Student: The target is a helix-turn-helix domain-containing protein from Chitinophagaceae: MVAADNIVVDFKEAFYGFMHAAVDDARLGPLHISLYAAILHFYSAQEEQGPLSVFGKHLMQYAKISSNNTYHRVIQELHRYGYIHYLPSYNPVLGSLVYLLKIQHT

The starting nanobody, numbered sequentially, is: EVQLVESGGGLVQPGGSLRLSCAASGRTSNIYEAGWYRQAPGKGRELVAGITLIVGNTGYADSVKGRFTISRDNAKNTLYLQMNSLRPEDTAVYYCAFVGYDLSGGIVTLTPYWGQGTLVTVSS

Modelled complex:
Amino acid sequence: MVAADNIVVDFKEAFYGFMHAAVDDARLGPLHISLYAAILHFYSAQEEQGPLSVFGKHLMQYAKISSNNTYHRVIQELHRYGYIHYLPSYNPVLGSLVYLLKIQHT
Amino acid sequence: EVQLVESGGGLVQPGGSLRLSCAASGRTSNIYEAGWYRQAPGKGRELVAGITLIVGNTGYADSVKGRFTISRDNAKNTLYLQMNSLRPEDTAVYYCAFVGYDLSGGIVTLTPYWGQGTLVTVSS
């Protein structure tokens, strides 16, 4: 599904690209910034390249999001707005997959 | 859609082994996760093992860790469950599931596709 040329492989590119776009995106608030920062933390800690594999509870902990409903809304919004490609897991013993996307100026 | 056919169930003594197979046919391009579930008589369906098809990460229910191994063969669109050190409490109908992802409209929707099940009986 996700094309490899749409995926950000440079951590610094992802950070600066997101912050630059977020300044001008009125749909984003502090929780989106916090969640994206948590995603970057786990991405930088991952030894293998590829999408981030992470449990939602760990993202919530680092993003300081205590509500499951809030977490699901914010991560789906990051997905819908084109900042990430989010593949939740159906099976609770698996982590979700997150791709960091190159930010498209539209 | 995806059609799934499980096989490999049967009667086995405690301590024995079985290998379950799940052959998938049809459209699999949007399938990113698969797994095995089981349902014992009079109980609900429970998770056994899962695998992410993109990265190959696996996860297991605590009751089967160290005894069961999930794996796949992408060339054959086939999911496996190797069951070792079987116990009477493993007796159940085993189902495979492939999970379809729909990314339309910016909302991720998950659709599990189930096989018909294969019976595993561990007699003591």

Tutor: Every structure and outcome here is a computed prediction, with no experiment to confirm it.

Student: What happens with G50->H in CDR2 and G106->K in CDR3?

Tutor: The pair is predicted to be severely damaging and is dropped. G50 originally grazes target N91, V93 and L94, and G106 grazes Q76, H79 and R80. The variant has no reliable pose. Either larger side chain might crowd the target, but their effects cannot be separated.

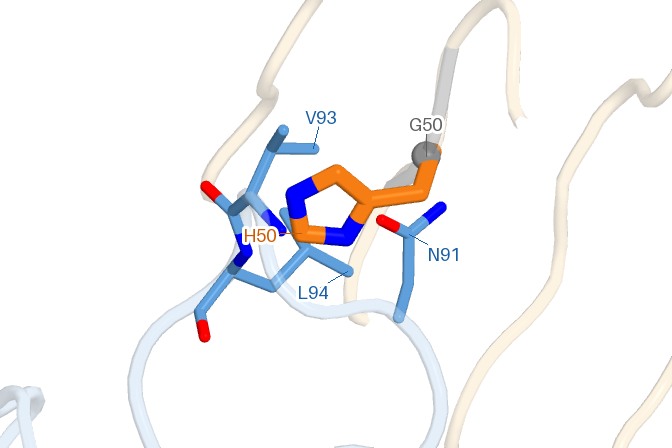
G50->H is laid onto the earlier pose near target N91, V93 and L94, with the old residue gray, the new orange and the target blue. Each close-up shows one of several predicted models, with close polar atoms joined by dashes; only those that persist from model to model count as bonds in the text.

Student: And L110->I in CDR3?

Tutor: Predicted binding is improved, making this the running best. Both side chains rest against target P88 and Y90. Elsewhere, binder Y32 gains a hydrogen bond to the target's P88 backbone, while binder I54 and Y101 reach target P51 and M1, respectively. Isoleucine's branching may seat the loop better.

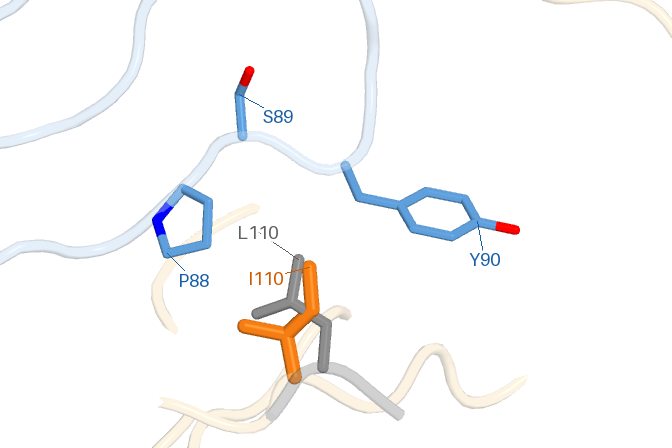
L110->I is shown with target P88, S89 and Y90.

Student: What about T52->N in CDR2?

Tutor: It is predicted to be advantageous and is carried forward. Threonine only brushes target L94 and G95, whereas asparagine lies against L97. Its slightly longer reach may fill space while adding little bulk.

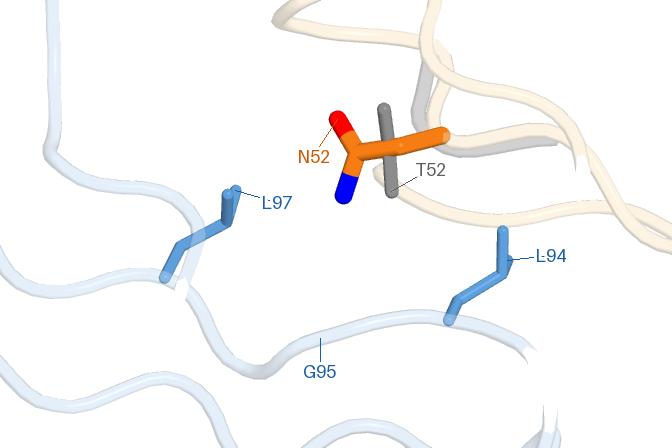
T52->N is shown with target L94, G95 and L97.

Student: How does V55->T in CDR2 fare?

Tutor: It is predicted to be tolerated, without gain, so valine stays. The similarly shaped but more polar threonine keeps target L97 and loses P51. A new backbone hydrogen bond from binder V108 to target Q76 may compensate.

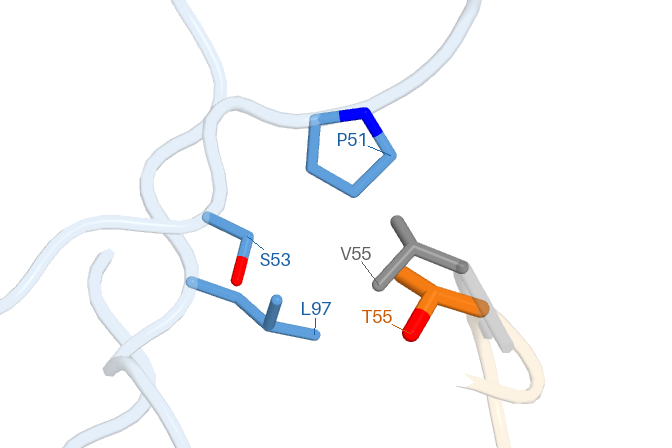
V55->T is shown with target P51, S53 and L97.

Student: Suppose we make N52->F?

Tutor: That scores below the running best, so asparagine stays. The ring adds target S89, L94, G95 and S96 to the L97 contact, and new hydrogen bonds form elsewhere. However, binder I54 and V55 lose target L97, and binder L47 loses target P92. The bulk seems to displace useful neighbors.

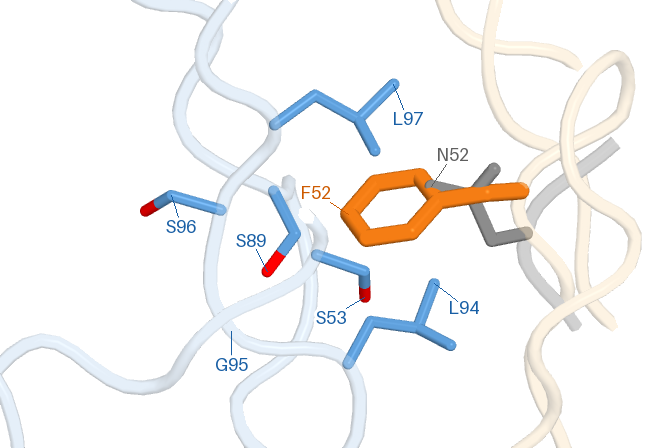
N52->F is shown with target S53, S89, L94, G95, S96 and L97.

Student: What does Y101->S in CDR3 do?

Tutor: Predicted binding is essentially unchanged, and the replacement is not kept. Tyrosine hydrogen-bonds to the target's M1 backbone and leans on L87, while the small serine only skims L87. Those tyrosine contacts appear dispensable.

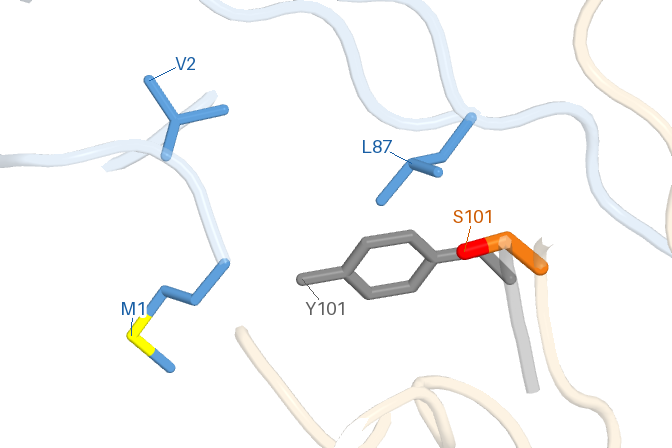
Y101->S is shown with target M1, V2 and L87.

Student: And G50->R?

Tutor: This variant scores far below the running best and is discarded. Glycine's light contact with target N91, V93 and L94 gives way to a complex that cannot be modelled reliably. With the earlier histidine variant, this suggests there is little room beside that target loop.

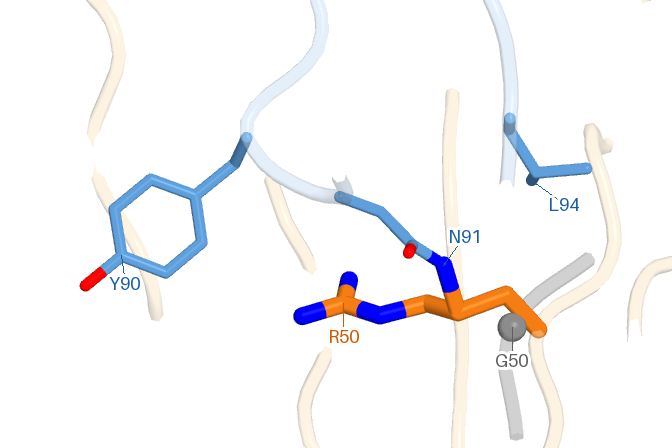
G50->R is shown with target Y90, N91 and L94.

Student: What about V99->I in CDR3?

Tutor: It is predicted to be harmless but no better, so valine remains. Both hydrophobic side chains sit against target Y90, and the extra carbon finds no new partner.

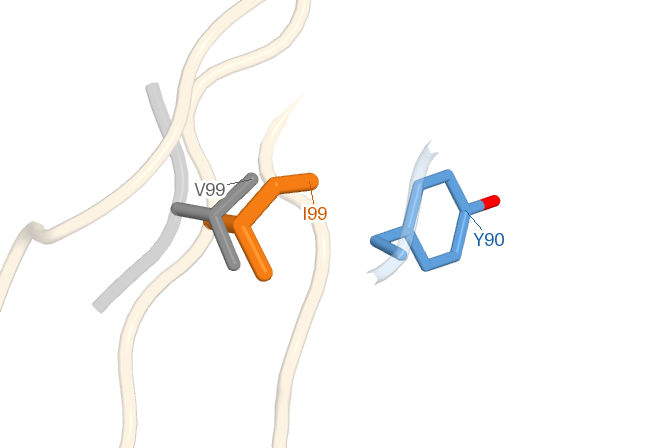
V99->I is shown with target Y90.

Student: How about I110->F with P112->Y, both in CDR3?

Tutor: This variant is predicted to bind far more weakly, and neither replacement is kept. F110 still meets target P88 and Y90, but Y112 largely loses proline's contact with Y90. Binder E33 also loses its packing against target Y90 and its hydrogen bonds to the Y90 and N91 backbone. The rings may crowd this site, though neither can be blamed individually.

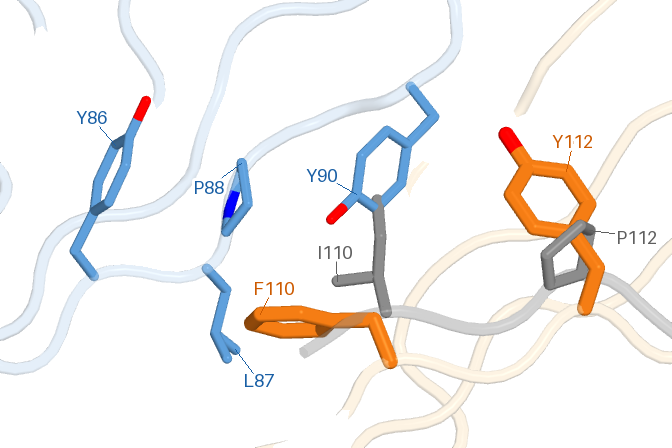
I110->F and P112->Y are shown with target Y86, L87, P88 and Y90.

Student: What comes of I51->Y in CDR2?

Tutor: It scores level with the running best and is set aside. Either residue only grazes target L94, so this side chain probably contributes little to the interface.

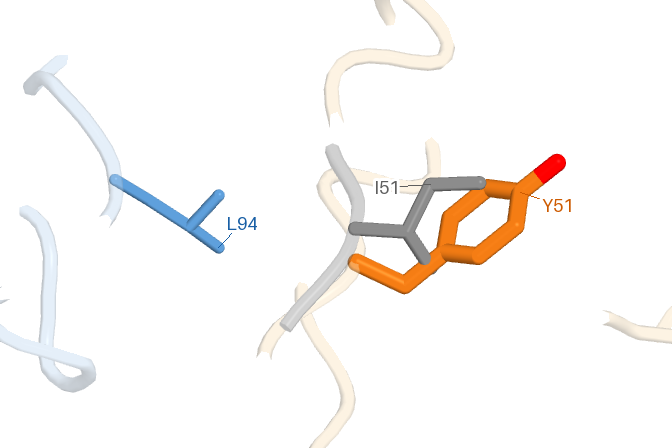
I51->Y is shown with target L94.

Student: And V55->I?

Tutor: It is predicted to be tolerated, with no advantage, so valine stays. Isoleucine preserves the hydrophobic contacts with target P51 and L97. Binder L103 also gains contact with target H85, to no evident benefit.

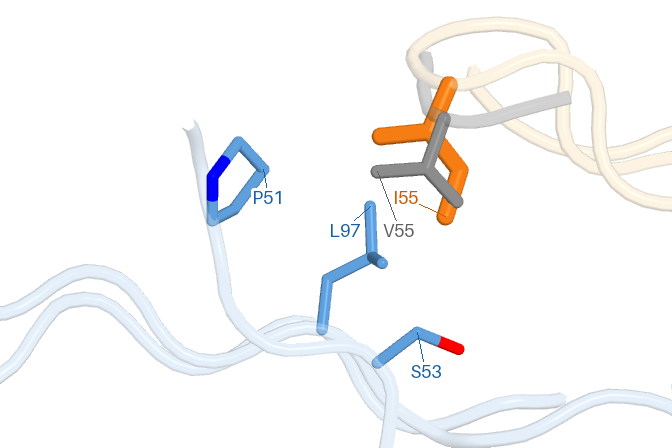
V55->I is shown with target P51, S53 and L97.

Student: What about its neighbor, I54->L?

Tutor: Predicted binding is reduced, so isoleucine remains. Leucine keeps target L97 but loses P51, although binder E33 gains packing with target N91. The two side chains are isomers, so shape probably matters here beyond hydrophobicity.

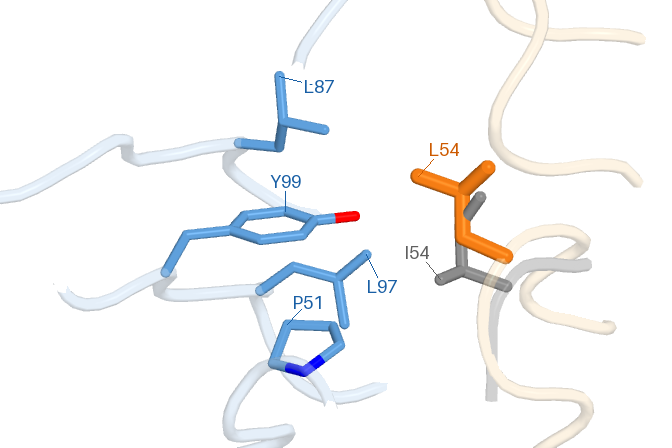
I54->L is shown with target P51, L87, L97 and Y99.

Student: How do N57->H in CDR2 and Y101->N fare together?

Tutor: They leave predicted binding about the same and are not adopted. Histidine retains asparagine's hydrogen bond to target S53. N101 keeps target L87 but loses the bond to M1, while binder V108 gains a backbone hydrogen bond to target Q76 and contact with Y86. These changes may balance out.

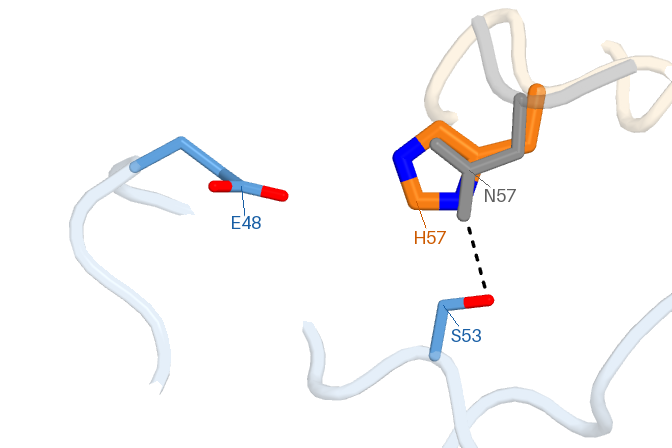
N57->H is shown with target E48 and S53.

Student: And P112->Q?

Tutor: It is predicted to be harmful, so proline stays. Glutamine still touches target Y90, but binder E33 and Y37 lose their packing against it. Binder V108 loses target H79, while binder Y32 gains target L97. Proline's rigid ring may keep the surroundings of Y90 organized.

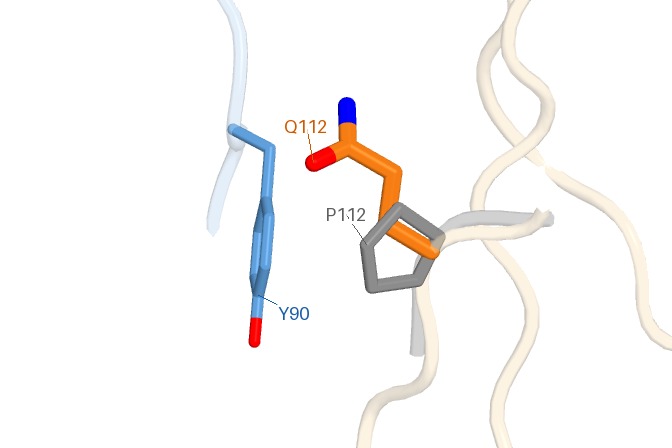
P112->Q is shown with target Y90.

Student: What happens with Y101->W and L103->D in CDR3?

Tutor: The variant is predicted to bind more tightly and becomes the running best. Tryptophan gives up tyrosine's hydrogen bond but spreads across target M1, H85 and L87. Leucine hardly reaches target H79 and L87, whereas aspartate hydrogen-bonds to H79. Broader packing and a polar partner for histidine could both help, but neither replacement appears alone.

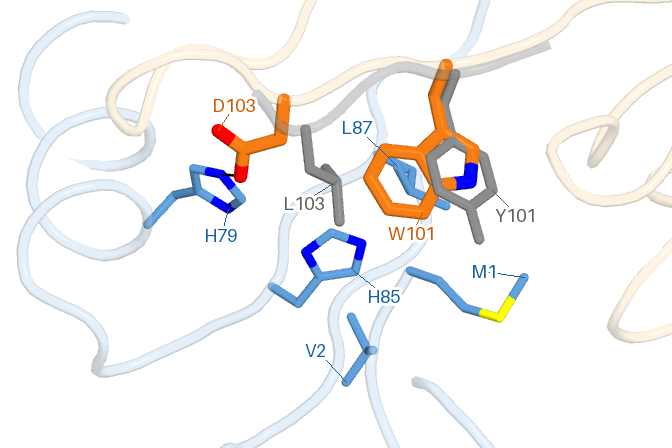
Y101->W and L103->D are shown with target M1, V2, H79, H85 and L87.

Student: What about G105->D in CDR3?

Tutor: Predicted binding is effectively unchanged, so glycine stays. Aspartate could in principle pair with the positive target R80, but like glycine it remains at the edge of contact.

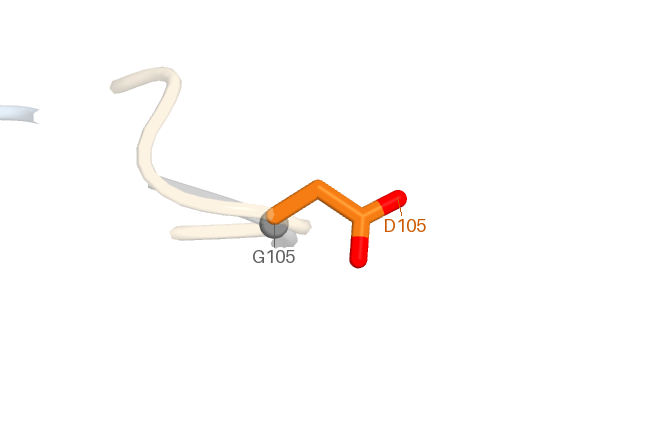
G105->D is shown, with no target residue near enough to draw.

Student: Which design is best overall?

Tutor: The one carrying T52->N, Y101->W, L103->D and L110->I. It scores far above the start, with moderate confidence in the predicted interface.

Its sequence is: EVQLVESGGGLVQPGGSLRLSCAASGRTSNIYEAGWYRQAPGKGRELVAGINLIVGNTGYADSVKGRFTISRDNAKNTLYLQMNSLRPEDTAVYYCAFVGWDDSGGIVTITPYWGQGTLVTVSS

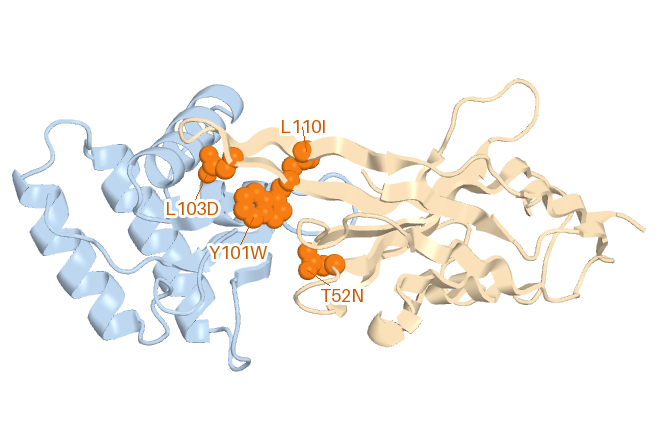
The final complex shows the target pale blue, the binder pale orange and the changed side chains as orange spheres.

Student: What does this target want from a binder?

Tutor: The predictions favor a close fit around the target loop from P88 to L94. Binder Y37, V99, I110, P112 and W114 surround target Y90, with isoleucine preferred at 110, proline at 112, and valine or isoleucine at 99. Binder Y32 and E33 hydrogen-bond to that loop's backbone and L47 rests against it, though these three are never varied.

At target P51 and L97, the predictions favor modest side chains: asparagine at binder 52, isoleucine at 54, and valine, isoleucine or threonine at 55. Asparagine or histidine at 57 can hydrogen-bond to target S53. Binder W101 and D103 are favored as a pair, covering target M1, H85 and L87 and bonding to H79.

The predictions argue against large residues in place of binder G50, phenylalanine at 52, leucine at 54, glutamine at 112, and paired aromatic rings at 110 and 112. New contacts seem to offer little when they displace those already holding target Y90 and L97.